# Nanobody mutants against a DUF1659 domain-containing protein from Bacillota

Target sequence: MKTVEKVKLKVSFTINDGEKNVNKSKTYSSINSSASDENLKKAGDAVLTLIEGNNKNVYRIEEAILD

Starting nanobody, numbered sequentially along the chain: QVQLQESGGGLVQPGGSLRLSCAASGSTSSIYLMGWYRQAPGKQRELVAAINSGGLILYADSVKGRFTISRDNAKNTVYLQMNSLKPEDTAVYYCTAVGKRYRKPYWGQGTQVTVSS

Backbone model:
């Protein structure tokens, strides 16, 4: 059993900076530690629509106490 | 179609506060996520805060603890309370919205925030 204390949303993407493809990521702190994977995936996909790039992925990052 | 109208920008001294508002109109039931981007001259646009239809709230690390995003669903309005403002917060702040089905972003016209002594 675990108790989740912190949840972050990470998105990754690849951009072309005019010369080469560069891998990038952005991490955002979630206030709601009970956010489901589905809710975070939808939010990450929405955030990624605001970013130009390819190879887009959404990650859940959590820090949890093991009981 | 969704239209976004920002207000509340201005000039403040470092350490000061401002509150931005973004009122959405049109097909507002199609909105999944609303948020605030900022762009300083010569810098890339960055998302500073967002809230989705389910109440999930996100902050960029650079504003976490100083900025608070909130929503009034009855008015279809999103607010950004900006406290402890720093010169590096100087930027044009844009309201943005992402729709449920097409995920196509909408942008407001931008409001200038200047933090200077």

All structures and effects described here were predicted by computation, and none was confirmed by experiment.

## The target's strands and helix

Mutant 1, L58Y+Y59A+P105E, came out far behind the starting design in the prediction. In CDR2, L58 had rested against target L9, Y28 and S30, while Y59 lay on target I31 and formed a main-chain hydrogen bond with target S29. P105 in CDR3 had contacted target L50. The mutant could not be placed reliably, so its new contacts were unknown and no single mutation could be blamed.

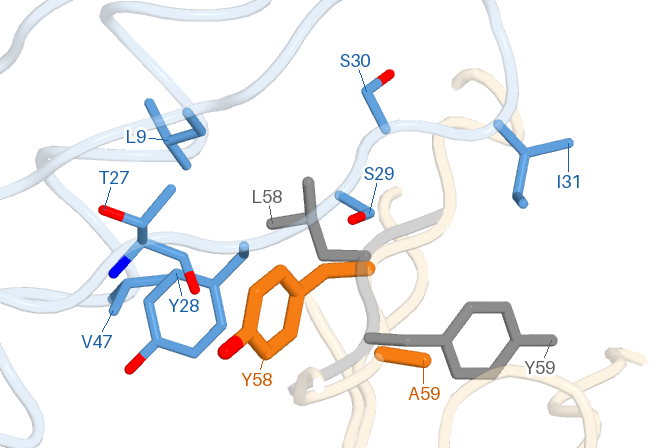
L58Y+Y59A laid onto the earlier pose near target L9, Y28, S29 and I31, with old side chains gray, new ones orange and target residues blue. The close-ups each come from a single predicted structure, whose polar contacts are dashed; the discussion ignores those that don't recur across predictions.

Mutant 2, Y32R+V98I+R103N, was predicted to be deleterious. Y32 in CDR1 had covered target K42, A43 and A46 and hydrogen-bonded to the A43 backbone. In CDR3, V98 had met target A46 and L50, and R103 had bonded through its backbone to target T49. No dependable pose emerged, though an arginine near target K42 may have been a poor substitute for the ring.

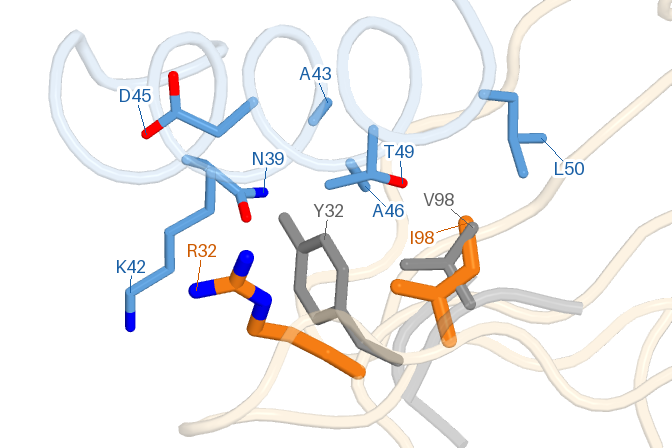
Y32R+V98I beside target K42, A43, A46 and L50.

With L58F+T96Q, mutant 3 fell far behind in the prediction. It enlarged the leucine facing target L9 and Y28 and put a long polar side chain at CDR3 position 96, which had only grazed target L50. The binding mode became uncertain; crowding at either site was a possible cause.

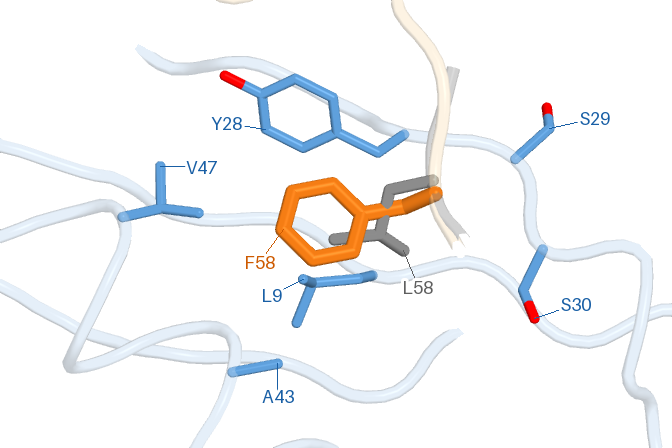
L58F among target L9, Y28, S30 and V47.

## CDR1 and the helix around target A46

Mutant 4, L33Y+L56Q+Y59L, was predicted to be strongly deleterious. L33 in CDR1 had sat against target A46, L56 in CDR2 against target L40, and Y59 against target I31. The model found no convincing arrangement for the mutant. A bulkier residue facing the helix, or a polar one beside target L40, could have disturbed these nonpolar contacts.

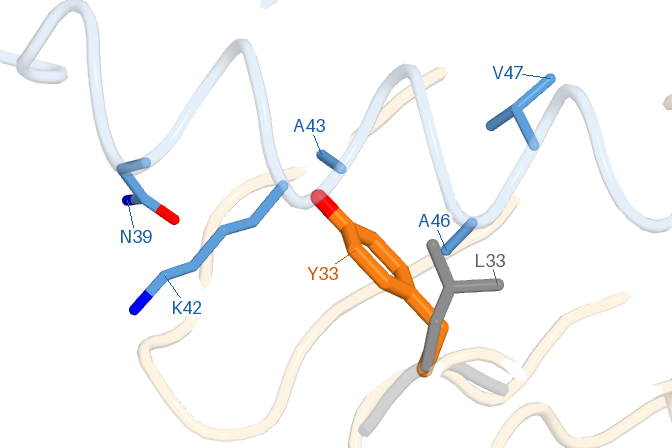
L33Y laid onto the earlier pose near target A43, A46 and V47.

L33R+V98L, mutant 5, came out far behind in the prediction. Both original side chains had contacted target A46, and V98 also reached target L50. The new placement was unresolved. An alanine lets a partner approach the helix closely, so a long charged residue and a larger aliphatic one may have lacked room.

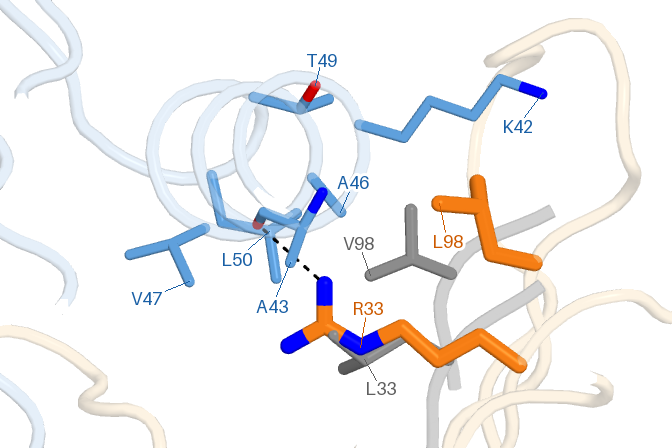
L33R+V98L next to target A46, T49 and L50.

A strongly deleterious effect was predicted for mutant 6, Y32I+L56G. Isoleucine lacked the ring and hydroxyl with which Y32 had engaged target K42, A43 and A46, and glycine removed the side chain that had met target L40. No reliable complex was obtained, and the starting design remained the running best.

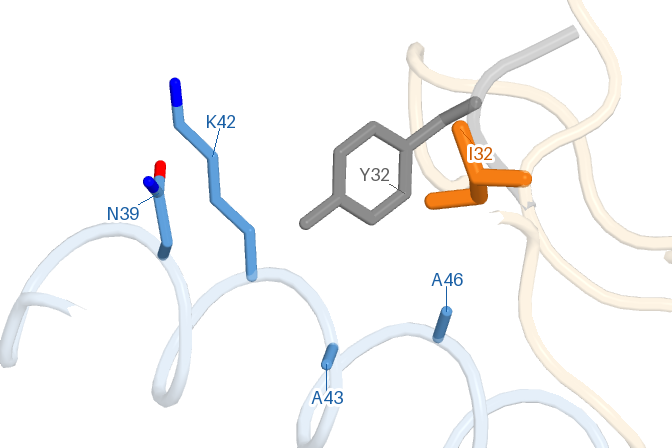
Y32I facing target K42, A43 and A46.

## CDR2 and the surrounding nonpolar contacts

Mutant 7, Y59V+P105A, came out ahead in the prediction and became the running best. V59 only brushed target Y28, without the tyrosine's steady contacts to target S29 and I31, and A105 lay lightly against target T49 and L50. Binder V98 gained a contact with target T49. Removing the proline may have let CDR3 settle differently, but the thinner contacts at the mutated sites did not explain the gain.

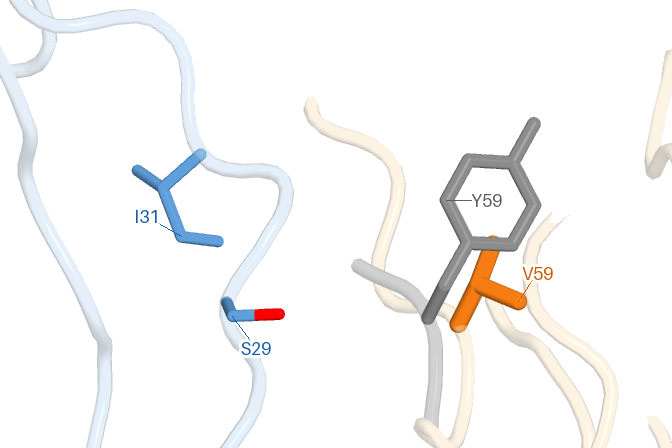
Y59V near target S29 and I31.

Mutant 8, Y32F+L56Y, was predicted to be deleterious relative to this new running best. F32 kept the contacts with target K42 and A46 but lost both the contact and the hydrogen bond with target A43. Y56 exchanged the leucine's contact with target I31 for target S30, A35, L40 and A43, and hydrogen-bonded to S30. Binder V59 also reached target I31. That these additions did not compensate suggested a role for the Y32 hydroxyl, although the mutations were not separated.

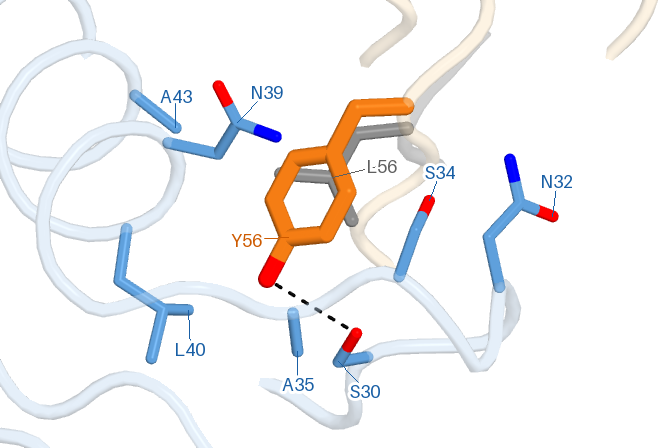
L56Y among target S30, A35, L40 and A43.

The prediction put mutant 9, L56I+L58W, far behind the running best. L56 had leaned on target I31, and L58 on target L9 and Y28. The mutant had no well-defined pose. Tryptophan was much the larger change and may not have fitted against the strands, though the altered branching at position 56 could also have mattered.

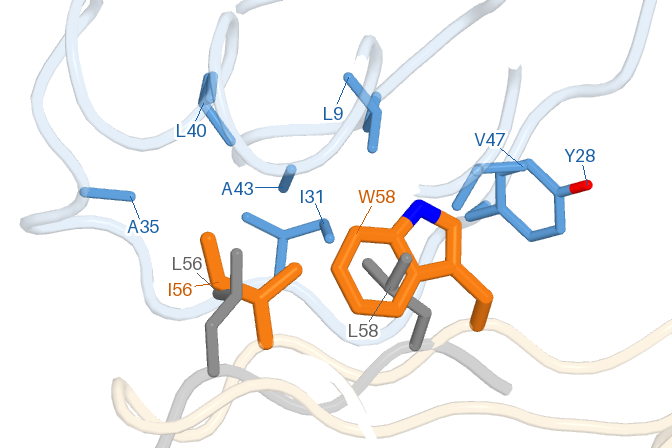
L56I+L58W near target L9, Y28, I31 and L40.

Mutant 10, V59T+V98L, was predicted to be strongly deleterious. V59 had made only a glancing contact with target Y28, whereas V98 was seated against target A46, T49 and L50. The model could not settle on a placement. V98L had also been present in mutant 5, which suggested, without isolating it, that this site had little space beyond a valine.

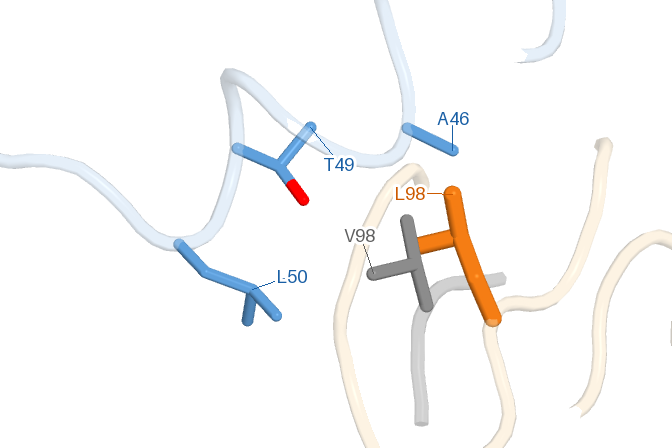
V98L against target A46, T49 and L50.

Y32N+L33W+T96E, mutant 11, finished far behind in the prediction. It shortened the residue spanning target K42, A43 and A46, enlarged its neighbor over target A46, and introduced a charge where T96 now contacted target L50. No trustworthy pose resulted. Each change was plausibly a mismatch for this largely nonpolar helix face.

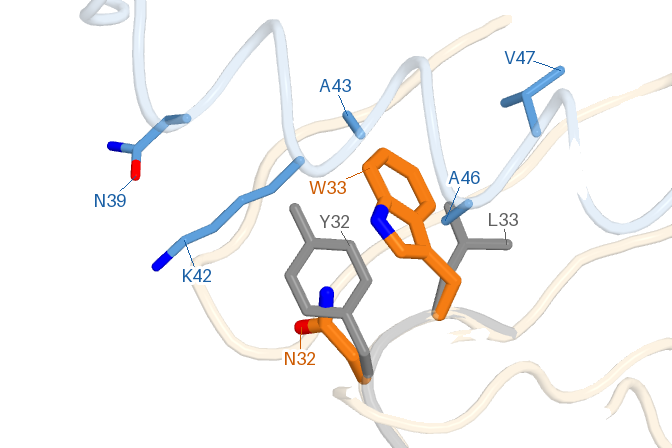
Y32N+L33W laid onto the earlier pose near target K42, A43 and A46.

For mutant 12, L56N+L58Y, the predicted effect was deleterious. N56 left target I31 and only skimmed target N32 and S34. Y58 retained target L9 but traded target Y28 for S30, L40 and A43. Binder G55 formed a backbone hydrogen bond to target N32, and binder V59 met target I31. A ring could thus be accommodated at position 58, but the rearranged loop apparently suited the target less well than the leucine pair.

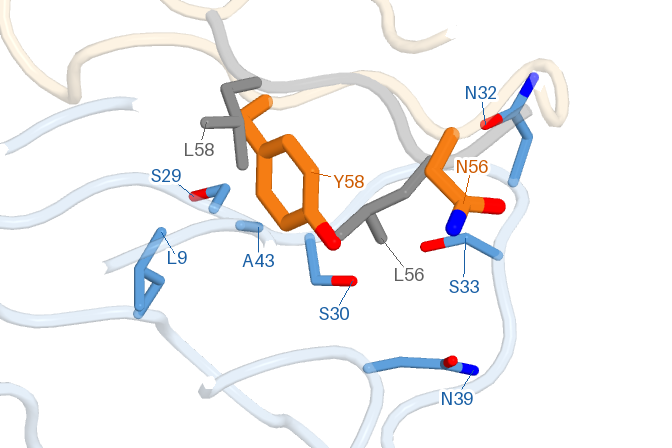
L56N+L58Y near target L9, S30, N32 and A43.

## CDR2 and CDR3 along the strand and helix

Mutant 13, N52D+Y102L, was predicted to be beneficial and replaced mutant 7 as the running best. In CDR2, N52 had made no persistent contact, and D52 just reached target A43. In CDR3, L102 preserved the tyrosine's backbone hydrogen bond to target T49 and added contacts with target D45 and A46. Binder V59 also met target I31. A better fit of leucine along the helix was a likely contributor, though its effect could not be separated from that of D52.

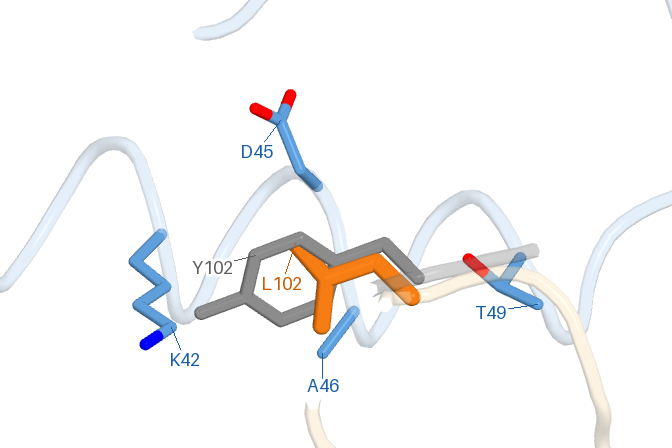
Y102L beside target D45, A46 and T49.

Mutant 14, I57E+V59Y+T96V, came out ahead in the prediction and was carried forward as the running best. E57 in CDR2 stayed against target I31 but lost the isoleucine's main-chain hydrogen bond to it. Y59, the original residue, contacted target S29 and I31 just as V59 had by then come to do. V96 kept the contact with target L50, where replacing a hydroxyl with a methyl group may have suited the nonpolar surface.

Elsewhere, binder D52 gained a hydrogen bond to target N39 and binder L58 contacted target S30, while framework K64 lost a hydrogen bond to target S29. The benefit could not be assigned to any one mutation.

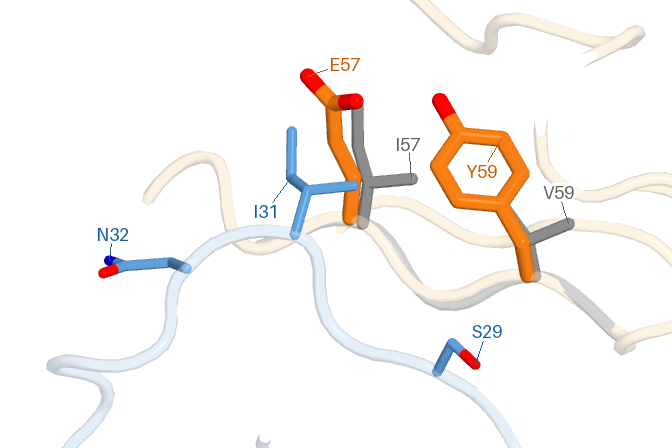
I57E+V59Y alongside target S29, I31 and N32.

Mutant 15, Y59V+R103W, came out far behind in the prediction. V59 kept the contacts with target S29 and I31, and binder A60 gained one with target Y28. Where R103 had hardly reached target T49, W103 spread over target D45, A46 and T49. However, binder V98 lost target T49, L102 lost target D45, and D52 lost its bond to target N39. Because valine had been tolerated at position 59 earlier, displacement of neighbors by the tryptophan seemed the likelier cause.

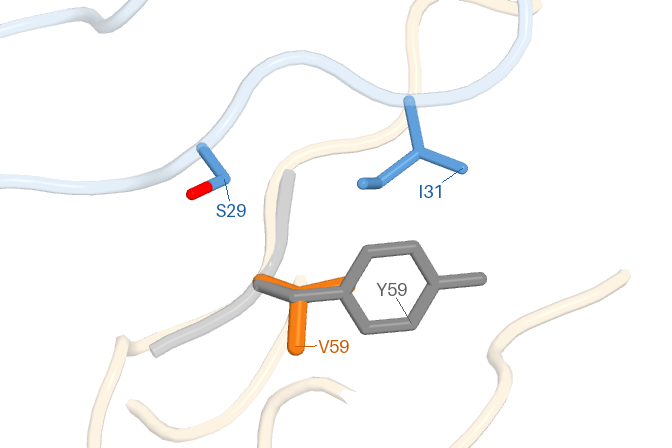
Y59V next to target S29 and I31.

Y59R+L102S, mutant 16, was predicted to be strongly deleterious. R59 maintained the main-chain bond to target S29 and the contact with target I31, but S102 held none of the leucine's contacts with target D45, A46 and T49. Binder R103 gained a salt bridge to target D45, while D52 lost target N39 and K64 lost target S29. The ion pair apparently could not make up for these losses, among them the nonpolar cover that L102 had given the helix.

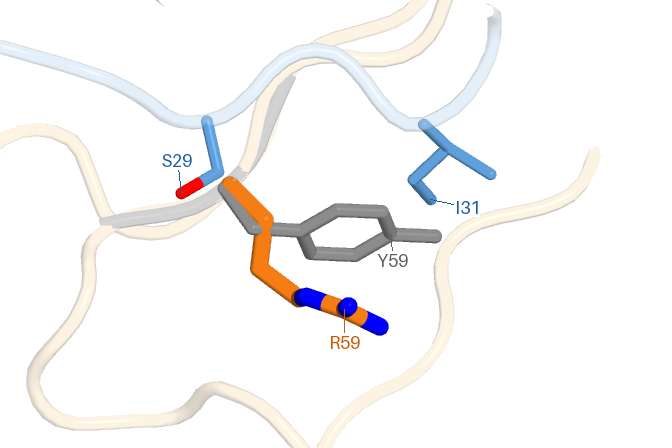
Y59R beside target S29 and I31.

The prediction placed mutant 17, D52I+L102F, far behind the running best. I52 could not form the aspartate's hydrogen bond and only grazed target N39 and A43. F102 kept the leucine's contacts and extended to target K42, but binder Y32 lost its contact and hydrogen bond with target A43. The larger ring may have shifted Y32, and the missing bond to target N39 was another possible cause.

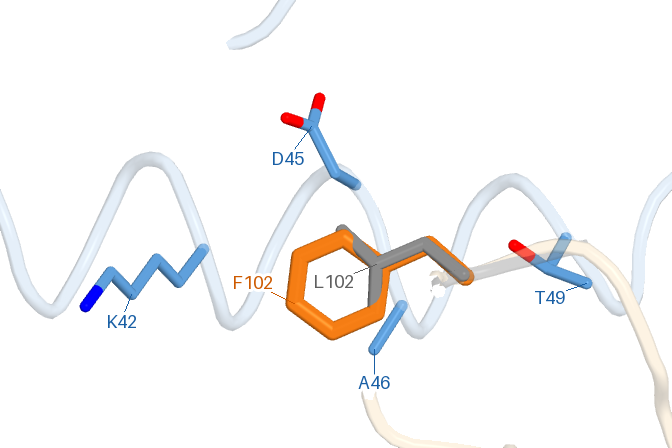
L102F near target K42, D45, A46 and T49.

Mutant 18, L56Y+L58H+R103Y, was predicted to be strongly deleterious. L56 had lain loosely near target S30, N32, A35, N39, L40 and A43, L58 had rested on target L9 and S30, and R103 had brushed target T49. With rings at all these positions the pose was indeterminate, so crowding could be suspected but not located.

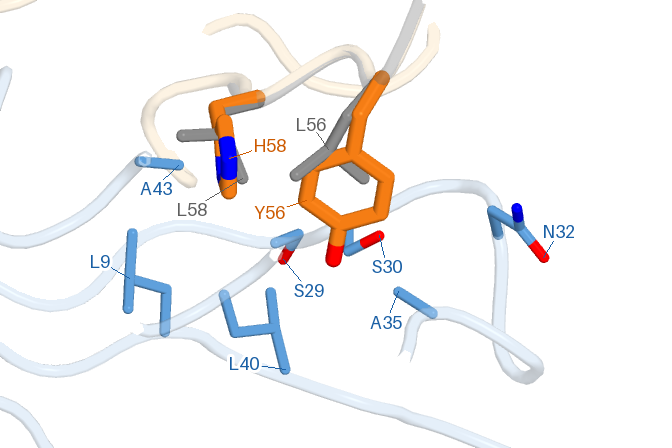
L56Y+L58H laid onto the earlier pose near target L9, S30, A35 and L40.

## The interface as a whole

The best design overall was mutant 14, which carried N52D+I57E+T96V+Y102L+P105A relative to the start, with Y59 restored. It came out far ahead of the starting design in the prediction, and its interface was modelled with confidence.

Final nanobody: QVQLQESGGGLVQPGGSLRLSCAASGSTSSIYLMGWYRQAPGKQRELVAAIDSGGLELYADSVKGRFTISRDNAKNTVYLQMNSLKPEDTAVYYCVAVGKRLRKAYWGQGTQVTVSS

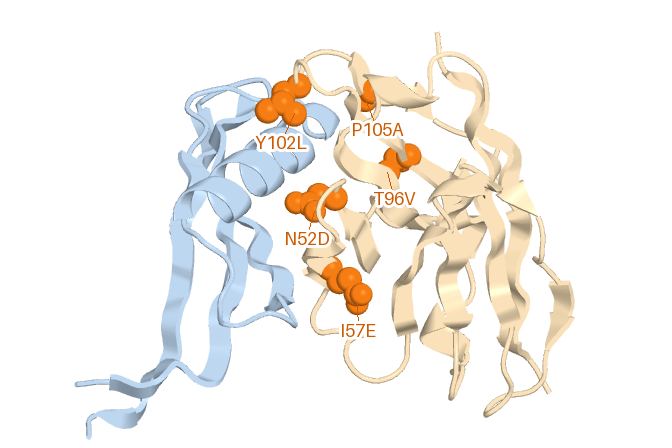
The final complex, with the target pale blue, the binder pale orange and side chains that differ from the start as orange spheres.

Along the target helix, the predictions favored compact nonpolar side chains: binder L33 against target A46, V96 against target L50, V98 across target A46, T49 and L50, and L102 over target D45 and A46. Framework Y37 and W107 also enclosed target L50. At the helix's more polar end, they favored binder Y32, with its hydroxyl available to the target A43 backbone, and D52 as a hydrogen-bond partner for target N39.

On the strands, the favored design kept binder L58 against target L9 and S30, and framework L47 between target Y28 and the helical V47. Binder E57 and Y59 contacted target I31. Position 59 bonded to target S29 through its main chain, which probably explained why tyrosine, valine and arginine could all make that bond. Framework D61 added a salt bridge to target K8 and a hydrogen bond to target S29, which K64 also touched.

Since every mutant combined several mutations, these preferences remained inferences. The predictions favored keeping Y32 and L56 and avoiding larger residues at binder positions 33, 58 and 98, long polar ones at 96, serine or phenylalanine in place of L102, and aromatic rings at 103. Above all, they favored preserving the close fit to the helix over adding contacts at its expense.